Design review of a nanobody against a Lactococcus helix-turn-helix regulator

The starting design was a 113-residue nanobody (VHH) modelled against a helix-turn-helix transcriptional regulator from Lactococcus.

Target sequence: MHKNRLKEIRLEKGLTQKQLAQSLEVSPQMVLSWEKGLRNPKESTLEKIANALDVPVDYLTGKIYQIDLTVYEPSEDDIRAVKELIDNYFKKRKK

Starting nanobody: EVQLVESGGGVVQPGGSLRLSCVASRINFGLSSMAWYRQTPGNQRDWLATILPRNNKFYADSVKGRFTVSRDNAKNTVYLQMNSLRPEDTALYYCRDNYGGYWGQGTLVTVSS

Folding the sequences together gives this model.
Amino acid sequence: MHKNRLKEIRLEKGLTQKQLAQSLEVSPQMVLSWEKGLRNPKESTLEKIANALDVPVDYLTGKIYQIDLTVYEPSEDDIRAVKELIDNYFKKRKK
Amino acid sequence: EVQLVESGGGVVQPGGSLRLSCVASRINFGLSSMAWYRQTPGNQRDWLATILPRNNKFYADSVKGRFTVSRDNAKNTVYLQMNSLRPEDTALYYCRDNYGGYWGQGTLVTVSS
């Protein structure tokens, strides 16, 4: 089971395969091959990709998911409330 | 409603410099990947640069080394510093909010002798 999120994250950042490839100094075909799972980037290449896209490597490889709340300037109470909303959503979804 | 307002365009001689600004309102600017494009009549918009929320930068080969994108998240503003301008840089310049897919109205840059 191949679990990389490169295409999803690239599109979330508003980049084409060509634009990302230029930054990484690789061909657009190489980016496509990574996204399709036809080639597996080495760990050092994964770190370069993650740094270019400004995400943790574990987010890129699907080991974690993150939500950045910084733009909302949350209080401690806001963060607690959001955690409860998240917990309640996944609790109900599983049923 | 979302607004992206470009400014700083004008007429400049070859070899000159201009700094464009794009002020965003009513978007989640801190989440947004912002980009600059330009368009000449009869052509598609050309991508120039993209800047991520934490200042990672991407450039088209045609402008790398001459143009610099930057952002000020406190002011909801993205900038394009254009140096060593050439007549071929004459175009209508647009900023784009890649998160929401919104475009500004554009600011005209004319490079002529």

Residues are numbered sequentially along each chain, with no antibody scheme applied. The nanobody sat across a patch of helices and loops, with CDR2 making much of the contact. Its T50, L52 and F58 covered the target's K13, L15, S23, A52 and L53, while N56 hydrogen-bonded to target backbone and R54 paired with the target's acidic D54 and D68. In CDR1, L31 met target V71 and S33 hydrogen-bonded to the backbone of target K13. Framework W47 rested on target Q19, and N98 in CDR3 on target G14. All structures and binding effects here, however plausible, were computed and not measured.

1. The first mutant combined R54G and N56K in CDR2. R54 had formed salt bridges with target D54 and D68, and N56 had hydrogen-bonded to the backbone of target N51 and A52. The mutant was predicted to bind worse than the starting design. The model could not place it reliably, so its contacts were unknown. Losing a positive charge beside acidic residues was a plausible cost, but the two replacements could not be separated.

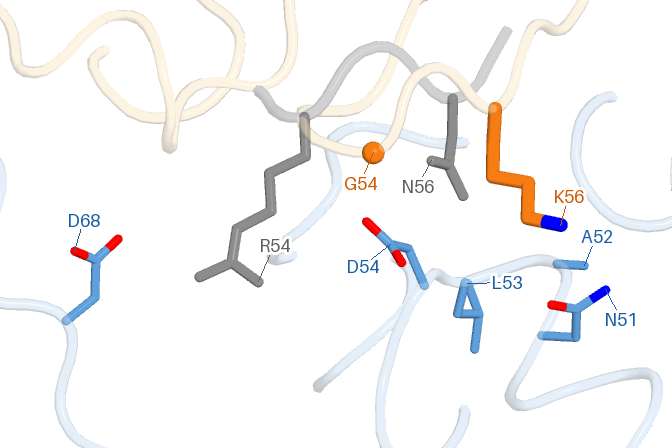
Binder N56K and R54G near target N51, A52, D54 and D68, with old side chains in gray, new ones in orange and target residues in blue. Here and below, any dashes link polar atoms that lie close in one sampled model; the discussion ignores those that don't recur across predictions.

2. N56G was made alone, removing the side chain of the residue that bonded to the backbone of target N51 and A52. By the model, this mutant was less likely to bind than the starting design. No dependable pose emerged. In this setting, glycine may have given up polar contacts and loosened the loop with nothing to compensate.

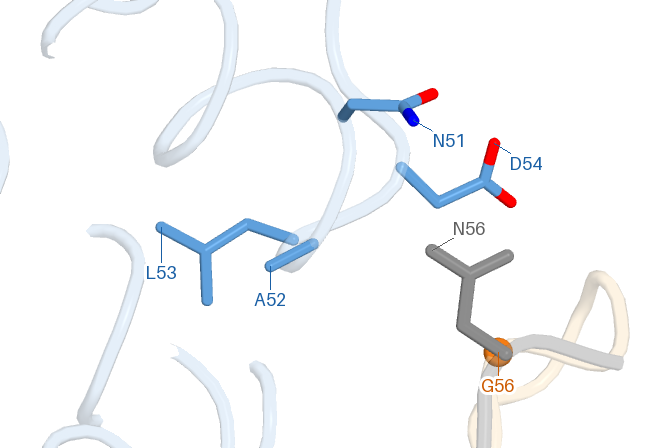
Binder N56G beside target N51, A52, L53 and D54.

3. T50V and Y59H were paired in CDR2, where T50 had rested against target L15 and Y59 had only grazed target Q22. Predicted binding was worse, and the starting design remained the current lead. The mutant's placement was uncertain. Valine is close to threonine in shape, so the lost hydroxyl may have mattered, although the change of ring at position 59 could equally have been responsible.

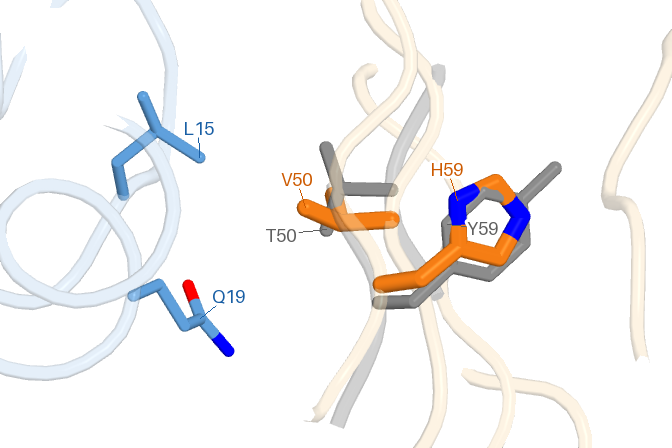
Binder T50V and Y59H with target L15 and Q19.

4. The next replacements were T50E and F58Y. Both original residues had touched target L15, and F58 had also lain against target S23 and A52. The model rated the mutant less likely to bind than the current lead and gave it no trustworthy pose. A carboxylate beside a leucine could be costly, and the added tyrosine hydroxyl might not have fitted, but neither effect was isolated.

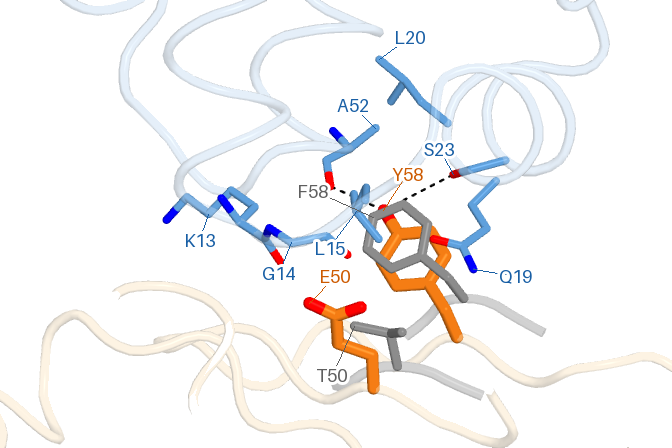
Binder F58Y and T50E among target residues including L15, Q19, S23 and A52.

5. F58V put a small branched side chain in place of the ring that had covered target L15, S23 and A52. This mutant was predicted to bind worse than the current lead. Its structure was too uncertain for contacts to be read, but valine was probably too short to span the same surface.

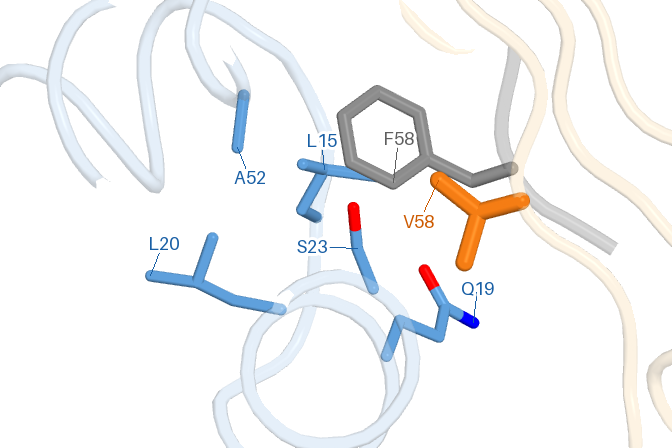
Binder F58V facing target L15, Q19, L20, S23 and A52.

6. L31M, S33T, F58Y and N98T altered all three CDRs. L31 had touched target V71, S33 had bonded to the backbone of target K13, F58 had covered target L15, S23 and A52, and N98 had met target G14. Together the replacements made binding less likely, by the model, and left no well-defined complex. F58Y had now appeared in two mutants with poorer predictions, but always in company, so it could not be assigned the blame.

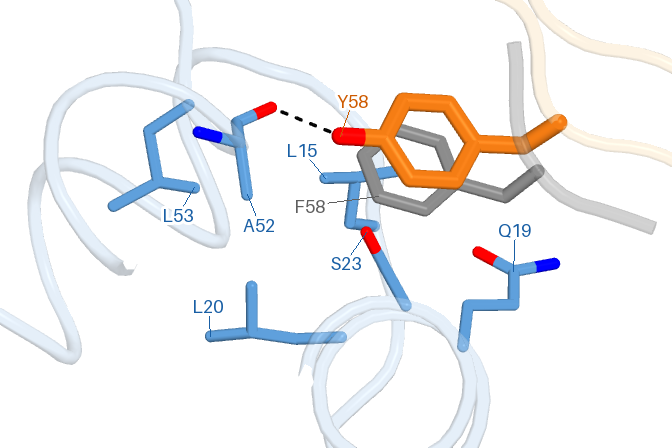
Binder F58Y with target L15, Q19, L20, S23, A52 and L53.

7. N56G was combined with F58H. N56 had bonded to the backbone of target N51 and A52, and F58 had lain on target L15, S23 and A52. The mutant was predicted to bind far better and became the current lead, carrying both replacements forward. H58 kept the phenylalanine's contacts and added hydrogen bonds to target S23 and the backbone of target A52, while the G56 backbone bonded to target D54. Elsewhere, binder L52 reached target D54, and framework D61 met target Q22 and formed a backbone hydrogen bond with it. Since N56G alone had fared worse, histidine made the difference in the glycine background, probably by supplying polar partners while remaining a flat ring. Whether it needed the glycine was not settled.

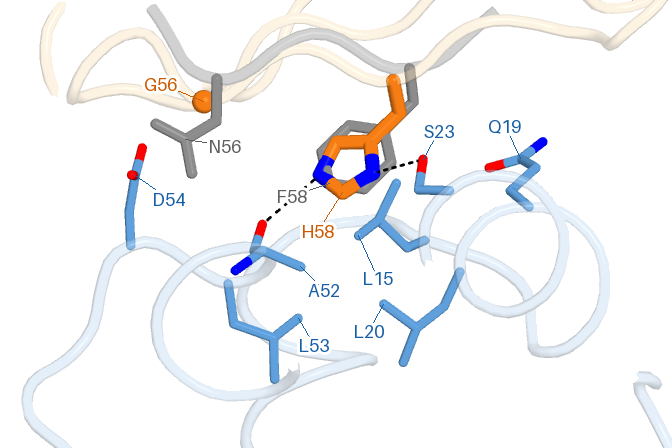
Binder F58H and N56G with target residues including L15, S23, A52 and D54.

8. G30N and L52V were made on the new lead. G30 had only brushed target V71, whereas L52 had nestled against target K13, L53 and D54. By the model, this mutant was far less likely to bind, and it could not be positioned with any certainty. Shortening the leucine may have left a gap in the middle of the interface, though asparagine could also have disturbed CDR1.

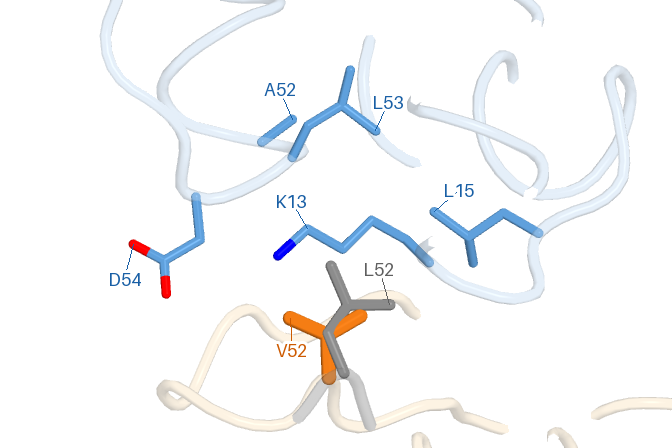
Binder L52V beside target K13, L15, A52, L53 and D54.

9. N98M replaced a CDR3 residue that, in the current lead, hydrogen-bonded to the backbone of target G14. The mutant was predicted to bind better, and M98 was carried forward. Methionine lay against target G14 without the hydrogen bond. Glycine leaves its backbone accessible, and covering it with a flexible nonpolar side chain may have been worth more than a bond for which water could compete.

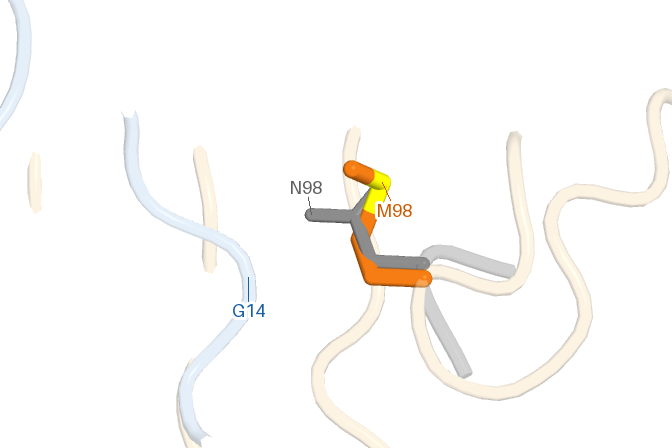
Binder N98M next to target G14.

10. This mutant carried G30A, L31P, R54K and Y99R. L31 had contacted target V71, which G30 just skimmed; R54 had leaned on target D54 and formed a salt bridge with target D68; Y99 had made no lasting contact. The model found the mutant more likely to bind, and it became the current lead with all four replacements. A30 now sat against target V71 and P31 against target Y72. K54 preserved the arginine's contacts, and R99 found no steady partner. A closer fit of a stiffer CDR1 to the target helix was a reasonable explanation, but no single replacement could be credited.

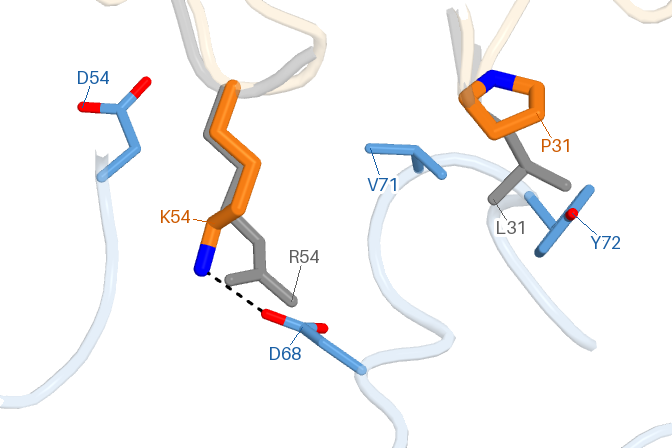
Binder R54K and L31P with target D54, D68, V71 and Y72.

11. G100H added a side chain at a CDR3 position that had no regular contact with the target. Predicted binding was about the same, and the current lead kept its glycine. Histidine did not engage the target either, which probably explained why it made so little difference.

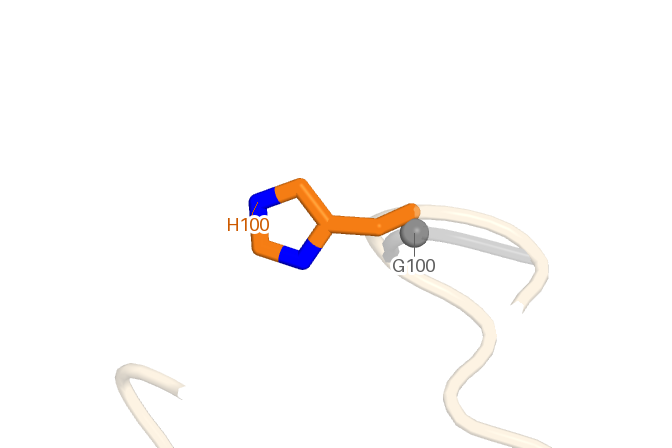
Binder G100H, with no target residue near enough to be drawn.

12. T50S and G56E came together. T50 had touched target L15, and the G56 backbone had bonded to target D54. The pair was predicted to bind far worse than the current lead, with no reliable arrangement of the complex. Serine lacks a methyl group that may have served the contact with the leucine, and glutamate would have brought bulk and negative charge near target D54. Either or both could have contributed.

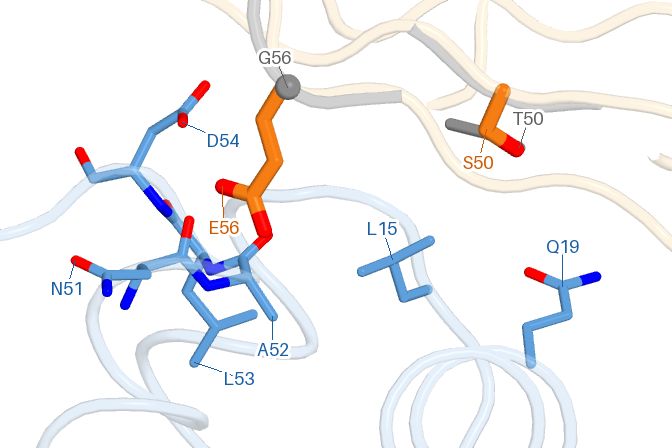
Binder T50S and G56E, laid onto the earlier design's pose, near target L15, Q19, N51, A52, L53 and D54.

13. G56Y, on its own, put a large ring on the residue whose backbone had bonded to target D54. Binding became far less likely, by the model. Tyrosine lay against target N51 and A52, but the backbone bond was gone, as were the packing contacts of binder A30, L52 and D61 with target V71, D54 and Q22, respectively. Such scattered losses suggested that the ring had shifted how the whole nanobody sat.

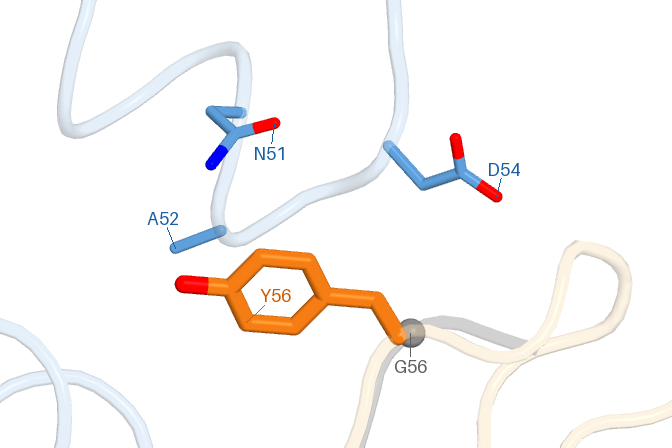
Binder G56Y beside target N51, A52 and D54.

14. P31F was joined by three returns to starting residues: K54R, G56N and M98N. In the current lead, P31 touched target Y72, K54 engaged target D54 and D68, G56 bonded to target D54, and M98 covered target G14. The mutant was predicted to bind far worse. Yet F31 reached target V71 and Y72, R54 formed salt bridges with both aspartates, N56 touched target D54 and bonded to the backbone of target N51, and N98 both touched and bonded to target G14. These contacts did not explain so large a drop. Loss of the backbone bond at position 56 and reversal of the favorable N98M were possible contributors.

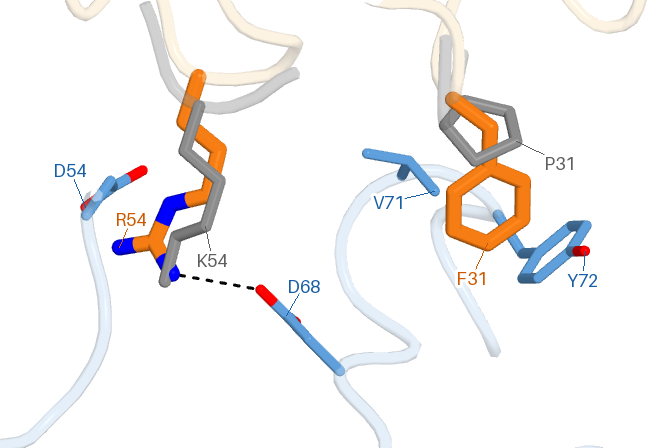
Binder K54R and P31F with target D54, D68, V71 and Y72.

15. P31S exchanged the proline resting on target Y72 for a small polar residue. The model judged this mutant less likely to bind than the current lead. Serine held no stable contact, and neighboring A30 lost its hold on target V71. Proline may therefore have both supplied a surface for the tyrosine and shaped the loop for its neighbor.

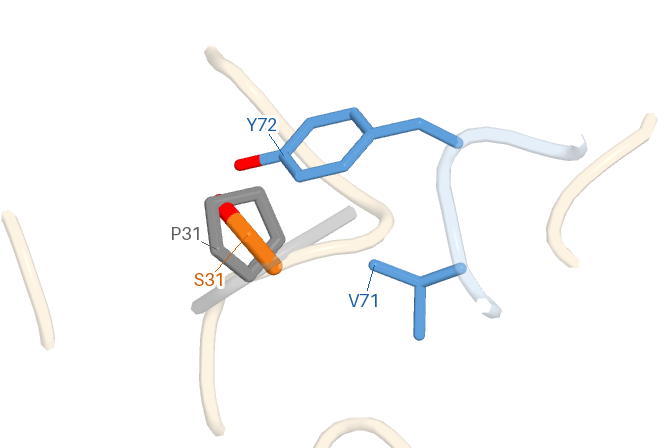
Binder P31S near target V71 and Y72.

16. P53K and K54E changed adjacent CDR2 residues. P53 had made only glancing contact with target V71, while K54 had lain on target D54 and paired with target D68. Far worse binding was predicted, and the model did not settle on a pose. Repulsion between glutamate and the target's aspartates was a likely reason, although removing the proline could also have reshaped the loop.

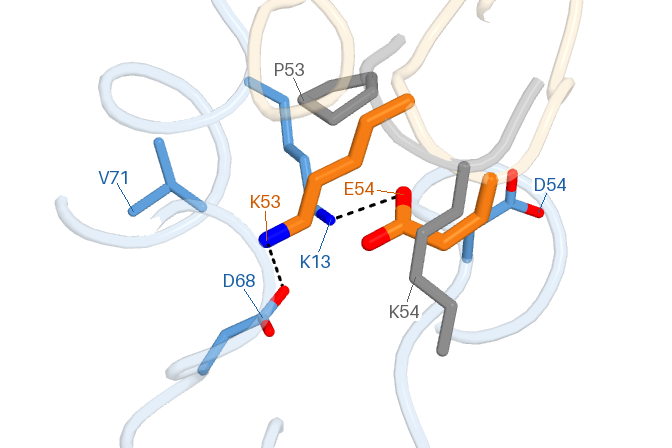
Binder K54E and P53K with target K13, D54, D68 and V71.

17. P31R put a long, positively charged side chain where proline had met target Y72. This mutant was predicted to bind worse, leaving the current lead unchanged. Arginine formed a salt bridge with target D68, but the contact with target Y72 disappeared, along with that between binder A30 and target V71. The new charge pair apparently did not repay the lost nonpolar fit.

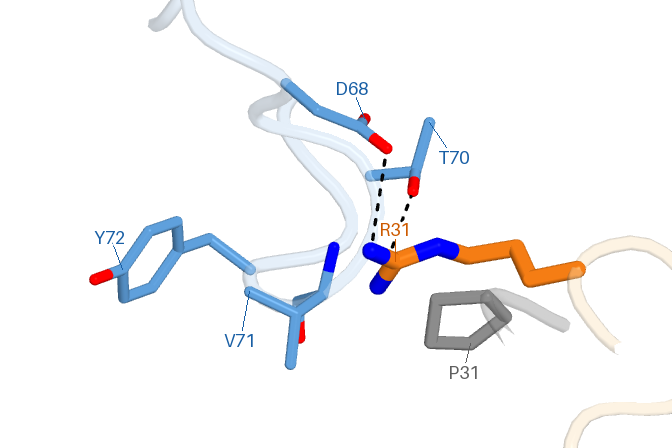
Binder P31R with target D68, T70, V71 and Y72.

The best design overall was mutant 10, which differed from the start by G30A, L31P, R54K, N56G, F58H, N98M and Y99R. It was predicted to bind far better than the starting design, and its interface was modelled with confidence.

Final nanobody: EVQLVESGGGVVQPGGSLRLSCVASRINFAPSSMAWYRQTPGNQRDWLATILPKNGKHYADSVKGRFTVSRDNAKNTVYLQMNSLRPEDTALYYCRDMRGGYWGQGTLVTVSS

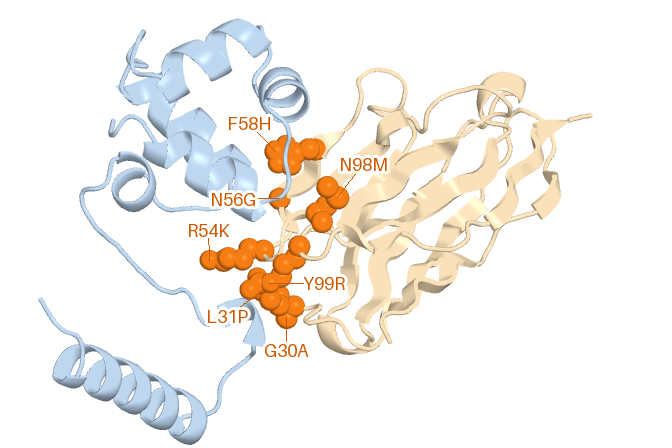
The whole final complex, with the target in pale blue, the binder in pale orange and the side chains that differ from the start as orange spheres.

Against this target, the predictions favored an interface centered on CDR2, with histidine at binder position 58 and glycine at 56. Histidine offered a ring to cover target L15 while hydrogen-bonding to target S23 and A52, and glycine offered its backbone to target D54. Around them, the favored design retained threonine at 50 against target L15, leucine at 52 among target K13, L15, L53 and D54, and a positive side chain at 54 facing target D68. The evidence for those three positions was less direct, because each was changed only alongside other replacements.

Outside CDR2, the predictions favored nonpolar contacts: alanine at 30 and proline at 31 against target V71 and Y72, and methionine at 98 over target G14. Binder S33, W47 and D61 completed the interface at target K13, Q19 and Q22, though none was tested alone, and positions 99 and 100 had no steady contact. The model's results argued against a bulky residue at 56 once H58 was present, valine at 58, and serine or arginine in place of P31. More tentatively, they also argued against shortening L52 and against acidic side chains at 50, 54 or 56. An added salt bridge or ring contact did not improve predicted binding when it came at the expense of the surrounding fit.